Researcher: How does a binder grip a helical surface that is largely greasy, with charged residues toward its ends? The target is an AtpZ/AtpI family protein from Shewanella, and the starting design is an 89-residue minibinder.

Target: MSANEQVELAAVKRSMVMTQVVGLPGTIMIGFGIYGLWGYGRELHSFLADPINCYGLLAVGGLIALWESIKIIKLAKRRKQLEDQLAK

Starting design: SPAAEAIERFLRTLERIERDPELSPREAAREAVRAYFATAEVVFEEVFEAAEEGEGEEEEEEEIEEAVFALHVLVFLLPLVLFLRRLRQ

Backbone model:
Amino acid sequence: MSANEQVELAAVKRSMVMTQVVGLPGTIMIGFGIYGLWGYGRELHSFLADPINCYGLLAVGGLIALWESIKIIKLAKRRKQLEDQLAK
Amino acid sequence: SPAAEAIERFLRTLERIERDPELSPREAAREAVRAYFATAEVVFEEVFEAAEEGEGEEEEEEEIEEAVFALHVLVFLLPLVLFLRRLRQ
């Protein structure tokens, strides 16, 4: 039966959590970039006072978030395949 | 769970920061960010402890996943709360 599939399912679930952990810095960069572009970034840090730096945060954070989104979609599809196979 | 409790404490801290008129805008921003990363540290400690224990209980794994997702959402709450505070001040 499906001992290998149960092991793989557990590994996929752990990978989904870890992908979100690794991707969180990207989301944080997006959040701070938005805050800086609202004009109040100087209160937090002088780096955020410069709009060019805020756009850089959005660009890099956006790329990381895109990578995270793609990987999460692939892992979720694999998770569902395994869950469907184990339900049989 | 420690992660869920940390998130609840963070939300209460944000509410306090939003309402405290004696904090300067700079102090409010720095305190809010400090609270966020302190919360993230608690969540990550629980994530890594669960990974070390191997296969944990499914309920604990779901709570950890929900907490990590909440950190993604809560980072956007920071600028919102600080903006709303300015509207009150």
């Amino acid at each position: 039966m499906s001992a290998n599939e149960q092991v793989e399912l557990a590994a996929v679930k752990r990978s989904m959590v870890m992908t979100q952990v690794v991707g969180l810095p990207g989301t944080i960069m997006i959040g701070f970039g938005i805050y800086g572009l609202w004009g109040y970034g100087r209160e937090l840090h002088s780096f955020l006072a410069d709009p060019i730096n805020c756009y850089g945060l959005l660009a890099v954070g956006g790329l990381i978030a895109l990578w995270e989104s793609i990987k999460i979609i692939k892992l979720a599809k694999r998770r569902k395949q395994l869950e469907d196979q184990l339900a049989k | 769970s420690p992660a869920a409790e940390a998130i609840e404490r963070f939300l209460r801290t944000l509410e306090r920061i939003e309402r405290d008129p004696e904090l300067s805008p700079r102090e409010a921003a720095r305190e809010a960010v400090r609270a966020y990363f302190a919360t993230a540290e608690v969540v990550f400690e629980e994530v890594f402890e669960a990974a070390e224990e191997g296969e944990g209980e499914e309920e604990e794994e779901e709570e950890i996943e929900e907490a990590v997702f909440a950190l993604h959402v809560l980072v956007f709450l920071l600028p919102l709360v600080l903006f709303l505070r300015r509207l009150r001040q």

Modeller: The binder lays its second and third helices along that surface. Every structure and binding verdict here is a computed prediction, not a measurement. Mutated residues are always the binder's, and the partners they touch are the target's. Each mutant is built on the running best and compared with it.

Researcher: Pro25 rests against target Glu43, and Glu61 grazes Lys13. Should I expect Pro25Gln with Glu61His to leave binding intact, or change it?

Modeller: Change it, for the worse, in the prediction. Gln25 still meets Glu43, His61 lies against Arg14, and binder Val47 reaches Val21. These contacts don't explain the decline.

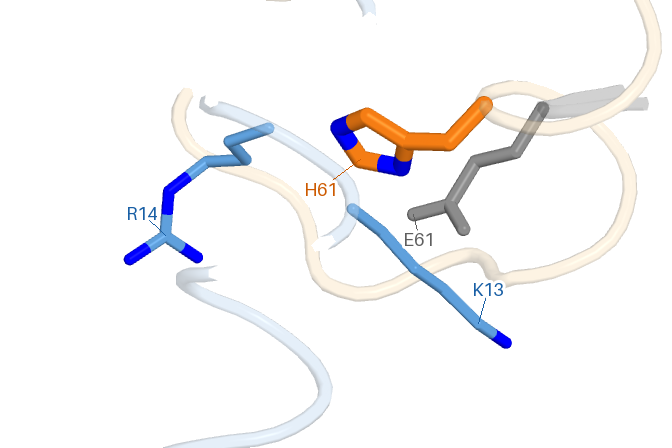
Glu61His near target Lys13 and Arg14, with the old side chain gray, the new one orange and target residues blue. Dashes in these pictures mark polar contacts in a single prediction; the text goes by what most predictions agree on, which may be fewer bonds.

Researcher: Leu78 brushes Phe32, while Arg86 lies on Tyr40 and forms a salt bridge with Glu43. Estimate whether Leu78Met with Arg86Glu improves, impairs or maintains binding.

Modeller: It likely impairs predicted binding. Met78 has no steady partner, Glu86 keeps only Tyr40, and binder Pro79 loses Trp38. A negative charge near Glu43 may be repelled, though neither mutation is isolated.

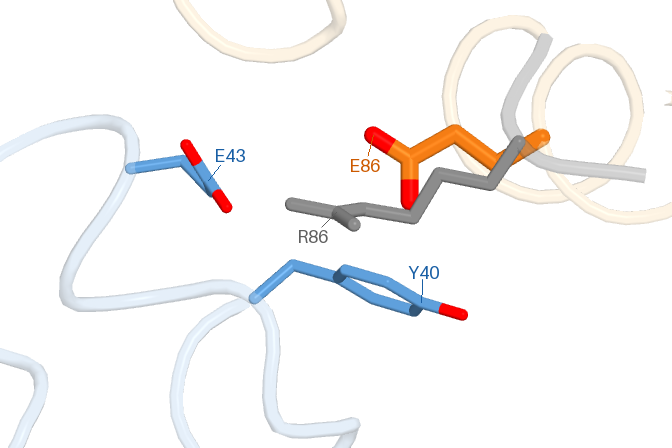
Arg86Glu beside target Tyr40 and Glu43.

Researcher: Glu55, in a loop, skims Ala10 and Arg14, and Val68, in the third helix, touches Gln20 and Val21. Does the Glu55Ala, Val68Leu mutant show enhanced affinity over the running best?

Modeller: Yes, predicted affinity is enhanced, and both mutations carry forward. Ala55 makes no lasting contact, while Leu68 keeps both partners and adds Val17. Binder Val47 also meets Val17, and binder His72 settles against target Glu68 but loses its hydrogen bond to the Gln20 backbone. Leucine's longer reach plausibly fills space, although Ala55 may contribute.

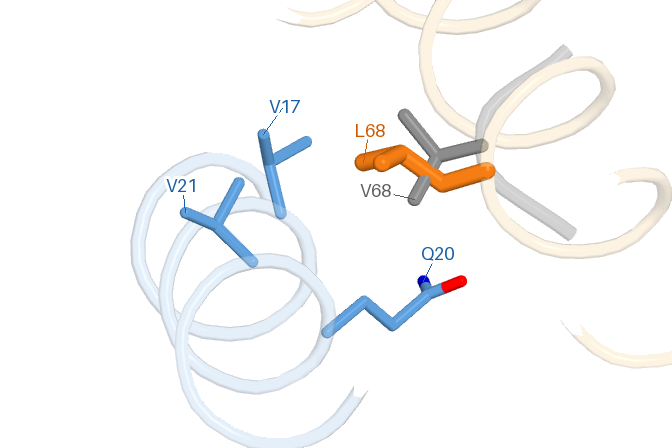
Val68Leu among target Val17, Gln20 and Val21.

Researcher: Phe37, in the second helix, sits against Ile28 and Phe32. What is the expected affinity change for Phe37Tyr?

Modeller: A large decrease is expected, with no reliable bound arrangement. The only addition is a hydroxyl, so I infer that this oily patch cannot accommodate its polarity or bulk. Burying a hydroxyl is costly unless something replaces its hydrogen bonds to water.

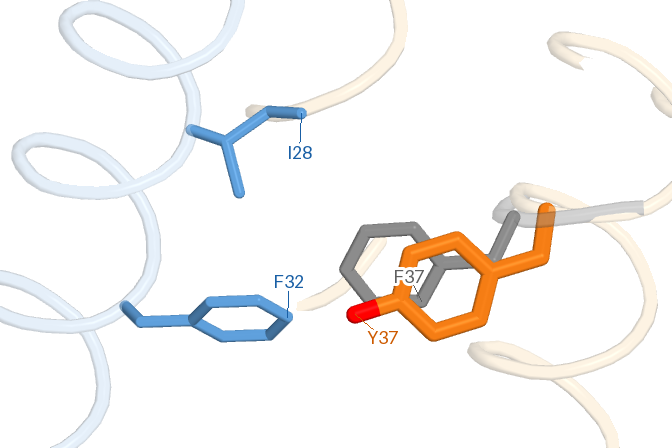
Phe37Tyr with target Ile28 and Phe32.

Researcher: Glu65 touches Val17 and pairs with Arg79, and Leu71 covers Leu24. Should Glu65Asp with Leu71Pro leave binding intact, or change it?

Modeller: Change it, much for the worse, as modelled. The binder cannot be placed with confidence. Proline lacks the backbone hydrogen a helix needs and may distort the third helix, while the shorter aspartate might fall short of Arg79.

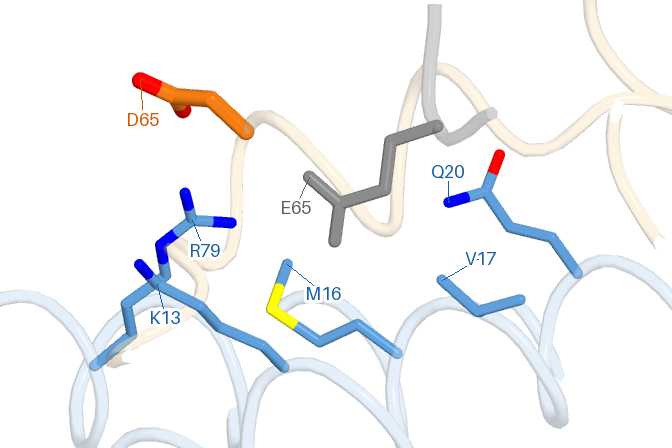
Glu65Asp laid onto the earlier design's pose, with target Lys13, Met16, Val17, Gln20 and Arg79.

Researcher: His72 contacts Gln20, Leu24 and Thr27 and hydrogen-bonds to target Glu68. How do you estimate His72Met affects binding, together with Glu65Trp beside Val17 and Arg79?

Modeller: It likely impairs binding severely, and no dependable complex is predicted. Both mutations remove polar partners for target charges, and tryptophan adds considerable bulk. Either could be responsible.

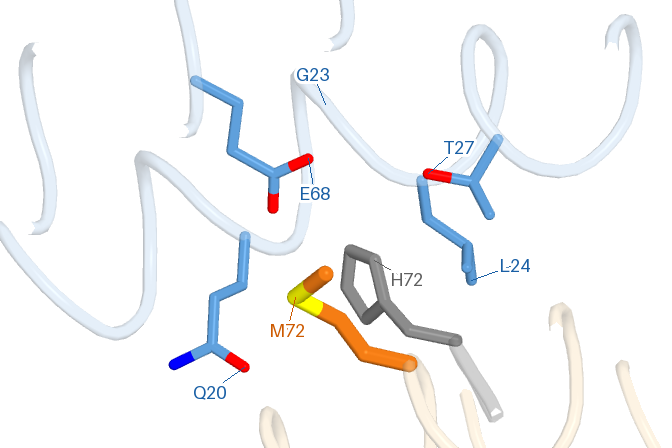
His72Met laid onto the earlier design's pose, with target Gln20, Gly23, Leu24, Thr27 and Glu68.

Researcher: Leu82 leans on Tyr35, and Phe83 on Trp38 and Tyr40. Does Leu82Lys with Phe83Leu enhance affinity?

Modeller: No, predicted affinity is greatly diminished, and the binding geometry becomes uncertain. Introducing a charge while removing a ring may spoil the packing against this aromatic cluster.

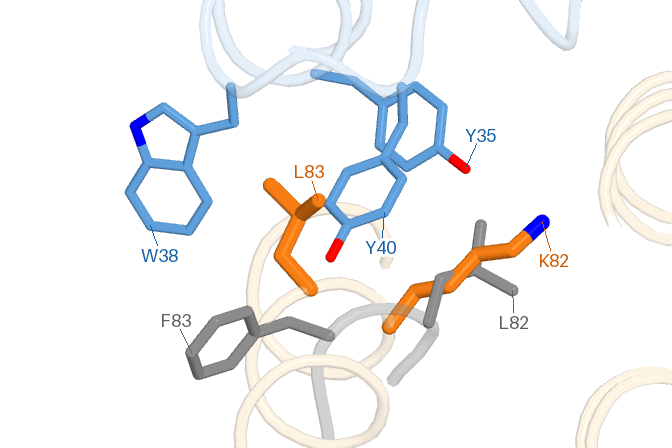
Leu82Lys and Phe83Leu with target Tyr35, Trp38 and Tyr40.

Researcher: Phe44, in the second helix, touches Leu24, and Glu65 still has Val17 and its salt bridge to Arg79. What affinity change is expected for Phe44Tyr with Glu65Gln?

Modeller: A predicted increase, making this the running best. Tyr44 contacts Val21 and Leu24 and hydrogen-bonds to the Val21 backbone. Gln65 keeps Val17 and hydrogen-bonds to Arg79. Having a partner may be why a hydroxyl suits position 44 better than 37, but the gain belongs to the pair.

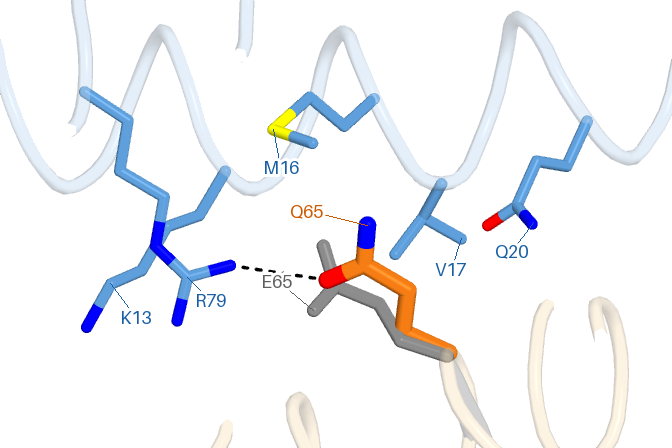
Glu65Gln with target Lys13, Met16, Val17, Gln20 and Arg79.

Researcher: Glu58 forms a salt bridge with Lys13, and Ile64 just reaches Val17. Should I expect Glu58Lys with Ile64Leu to change binding?

Modeller: Expect them to leave it intact, so the running best stays. Lys58 hardly meets Lys13, Leu64 has no stable contact, and binder Glu61 picks up Arg14. The bridge seems dispensable, perhaps because water competes for these charges.

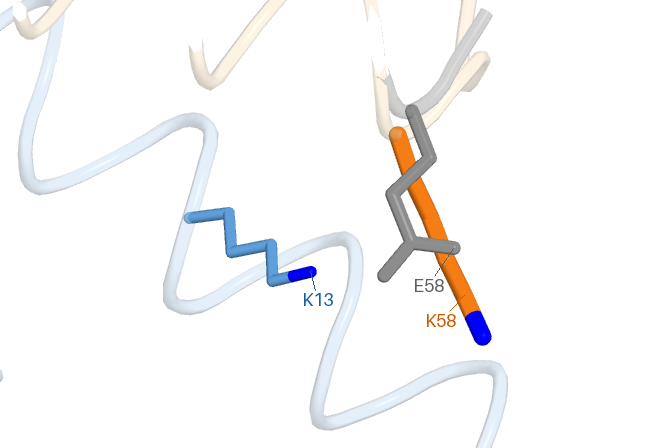
Glu58Lys near target Lys13.

Researcher: Phe76, in the third helix, spans Thr27, Ile30, Gly31 and Ile34. Estimate whether Phe76Leu improves, impairs or maintains binding.

Modeller: It likely improves binding, by the prediction, and is carried forward. Leu76 keeps only Thr27 and Ile30, while binder Pro79 takes over Gly31 and Ile34. The smaller side chain may let the helix settle closer, since glycine leaves room for a near approach.

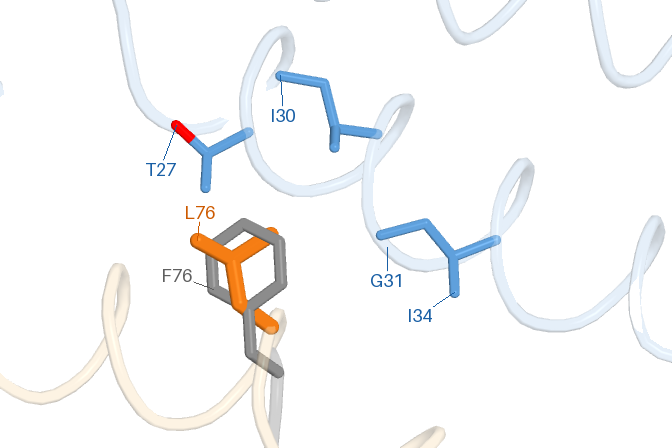
Phe76Leu against target Thr27, Ile30, Gly31 and Ile34.

Researcher: Val75 meets Thr27 and Ile28, and Arg86 holds Tyr40 and Glu43. Does Val75Ala with Arg86Ala show enhanced affinity?

Modeller: No, computed affinity is comparable, and neither is kept. Ala75 retains both partners, and Ala86 only Tyr40. Elsewhere on the binder, Ala29 gains Tyr35, Arg30 loses its hydrogen bond to the Glu43 backbone, and Pro79 loses Ile34 and Trp38. This salt bridge also appears optional.

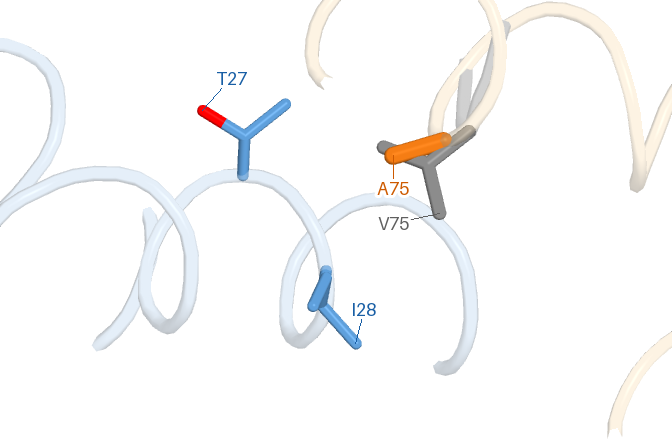
Val75Ala beside target Thr27 and Ile28.

Researcher: What is the expected affinity change for Phe83Ile, which replaces the ring lying on Trp38 and Tyr40?

Modeller: None to speak of is predicted, so Phe83 stays. Ile83 touches Tyr35 and Trp38, while binder Pro79 loses Trp38. A branched hydrophobic side chain can apparently stand in for the ring.

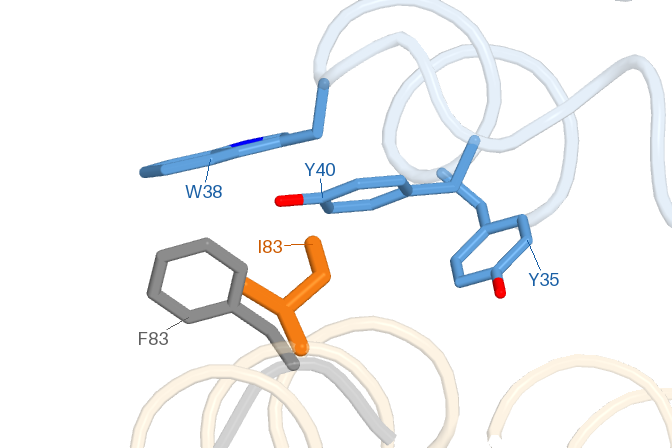
Phe83Ile among target Tyr35, Trp38 and Tyr40.

Researcher: Suppose Phe83Ile, at that same aromatic patch, comes with Ala55Glu, where alanine has no regular partner. Is binding left intact, or changed?

Modeller: Left intact, as modelled, and neither is adopted. Glu55 finds no steady contact, Ile83 touches Tyr35, Trp38 and Tyr40, and binder Pro79 again loses Trp38. Restoring glutamate makes little difference, which suggests that Val68Leu drove the earlier gain.

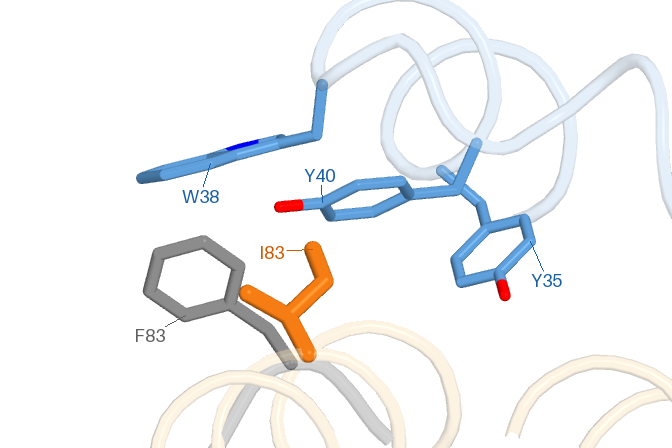
Phe83Ile in the double mutant, with target Tyr35, Trp38 and Tyr40.

Researcher: Phe69 only grazes Gln20, whereas Arg86 engages Tyr40 and Glu43. What is your estimate for Phe69Leu with Arg86Ala?

Modeller: The pair likely maintains predicted binding, and the running best stands. Leu69 remains marginal at Gln20, Ala86 keeps Tyr40, and binder Leu80 gains Trp38. Again, the bridge to Glu43 seems to add little.

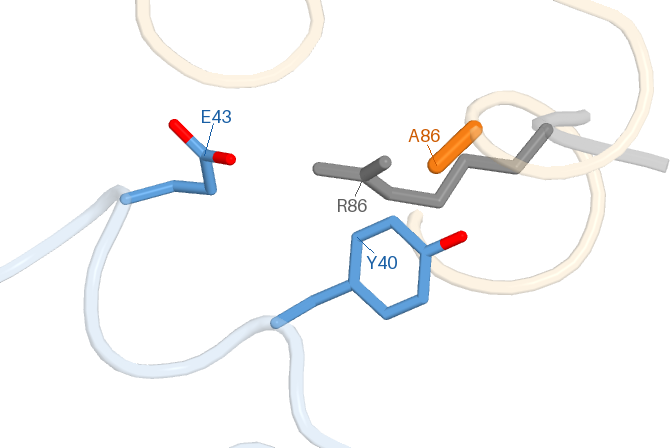
Arg86Ala near target Tyr40 and Glu43.

Researcher: Arg26 rests on Glu43, and Leu68 sits among Val17, Gln20 and Val21. Does the Arg26Lys, Leu68Tyr mutant show enhanced affinity?

Modeller: No, modelled affinity is sharply diminished, and no convincing complex emerges. Tyrosine may overfill a space that accepts valine and leucine. Arg26Lys preserves the charge, but I cannot rule it out.

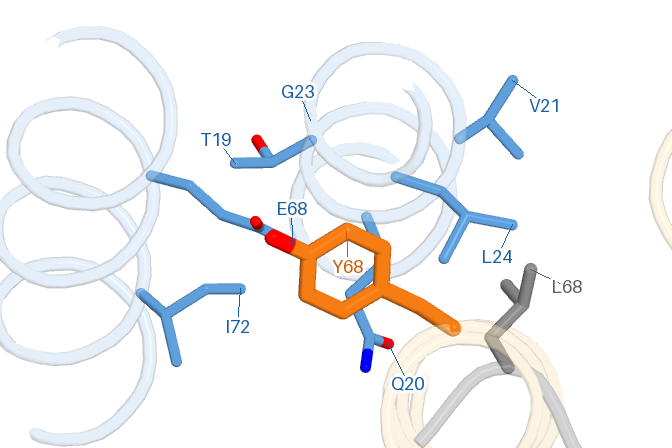
Leu68Tyr laid onto the earlier design's pose, with target residues including Gln20, Val21, Leu24 and Glu68.

Researcher: Glu58 pairs with Lys13, and Leu80 lightly brushes Trp38. Should Glu58Asp with Leu80Val leave binding intact, or change it?

Modeller: Leave it intact, by the prediction, so neither carries forward. Asp58 keeps the salt bridge, Val80 lies against Trp38, and binder Glu62 pairs with target Arg79. These added contacts may be too peripheral to matter.

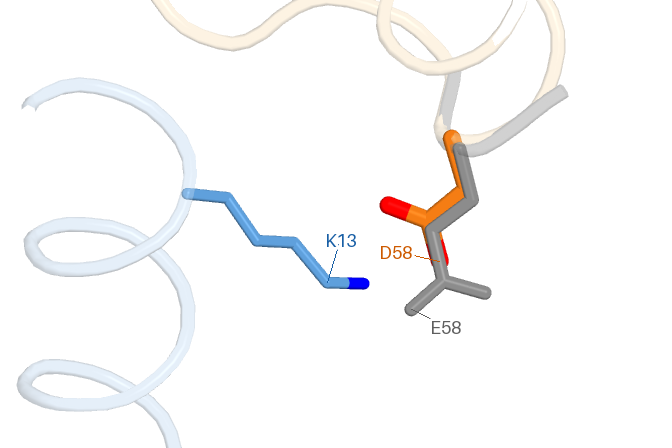
Glu58Asp beside target Lys13.

Researcher: Tyr36 lies on Ile28, and Arg86 has Tyr40 and Glu43. Estimate whether Tyr36Phe with Arg86Asn improves, impairs or maintains binding.

Modeller: It likely maintains computed binding, and the running best is unchanged. Phe36 keeps Ile28, suggesting that the hydroxyl is unnecessary. Asn86 gives up the salt bridge, retains Tyr40 and hydrogen-bonds to Tyr35, which binder Ala29 now touches too.

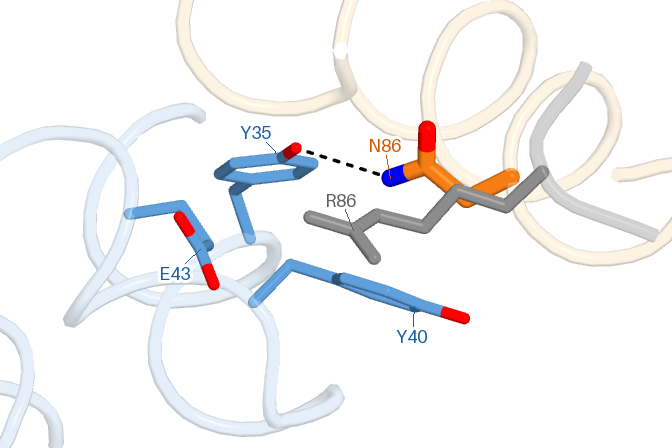
Arg86Asn with target Tyr35, Tyr40 and Glu43.

Researcher: What affinity change is expected for Phe69Leu alone, where the ring skims Gln20?

Modeller: None to speak of in the prediction, so it isn't kept. Leu69 touches Gln20 just as faintly, so this position probably lies outside the main interface.

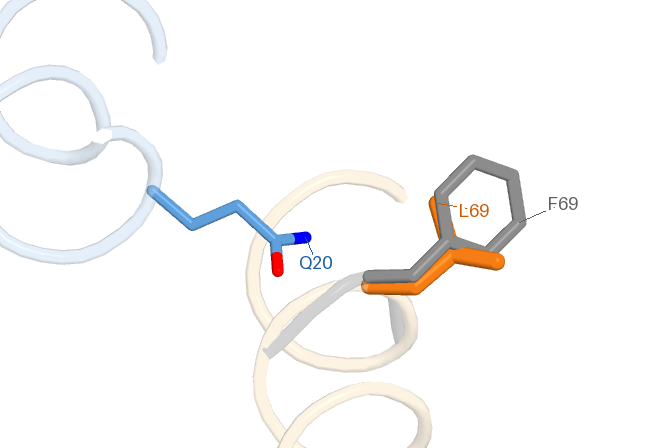
Phe69Leu near target Gln20.

Researcher: Which design is best overall?

Modeller: The one carrying Phe44Tyr, Glu55Ala, Glu65Gln, Val68Leu and Phe76Leu. Its predicted binding is far better than the starting design's, and its interface is modelled with confidence.

Final design: SPAAEAIERFLRTLERIERDPELSPREAAREAVRAYFATAEVVYEEVFEAAEEGAGEEEEEEEIQEALFALHVLVLLLPLVLFLRRLRQ

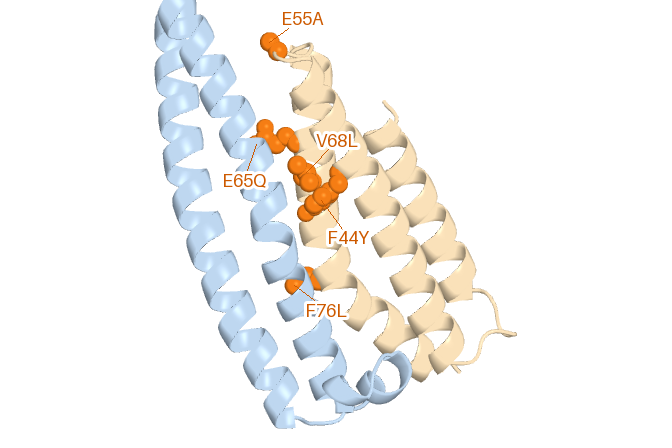
The whole final complex, with the target pale blue, the binder pale orange and side chains that differ from the start as orange spheres.

Researcher: What does this target want from a binder?

Modeller: The predictions favor a continuous hydrophobic face with carefully sized side chains. On the binder's second helix, that means Phe37 against Ile28 and Phe32, with another ring at 36. On the third, it means leucine at 68 to reach Val17, and leucine at 76, which lets binder Pro79 approach Gly31. Binder Leu71 covers Leu24, while Leu82 and either phenylalanine or isoleucine at 83 meet the target's aromatic cluster.

Within that face, they favor polar groups with partners: binder Tyr44 with the Val21 backbone, and binder His72 with target Glu68, although neither position is changed alone. Binder Gln65 stays on Val17, but its hydrogen bond to Arg79 is absent from the final model. The outer salt bridges, from binder positions 58 and 86, appear optional.

The clearest thing to avoid is a hydroxyl on the ring at 37. The paired mutations also argue, less directly, against proline at 71, tyrosine at 68, lysine at 82, glutamate at 86, and giving up the polar side chains at 65 and 72 together.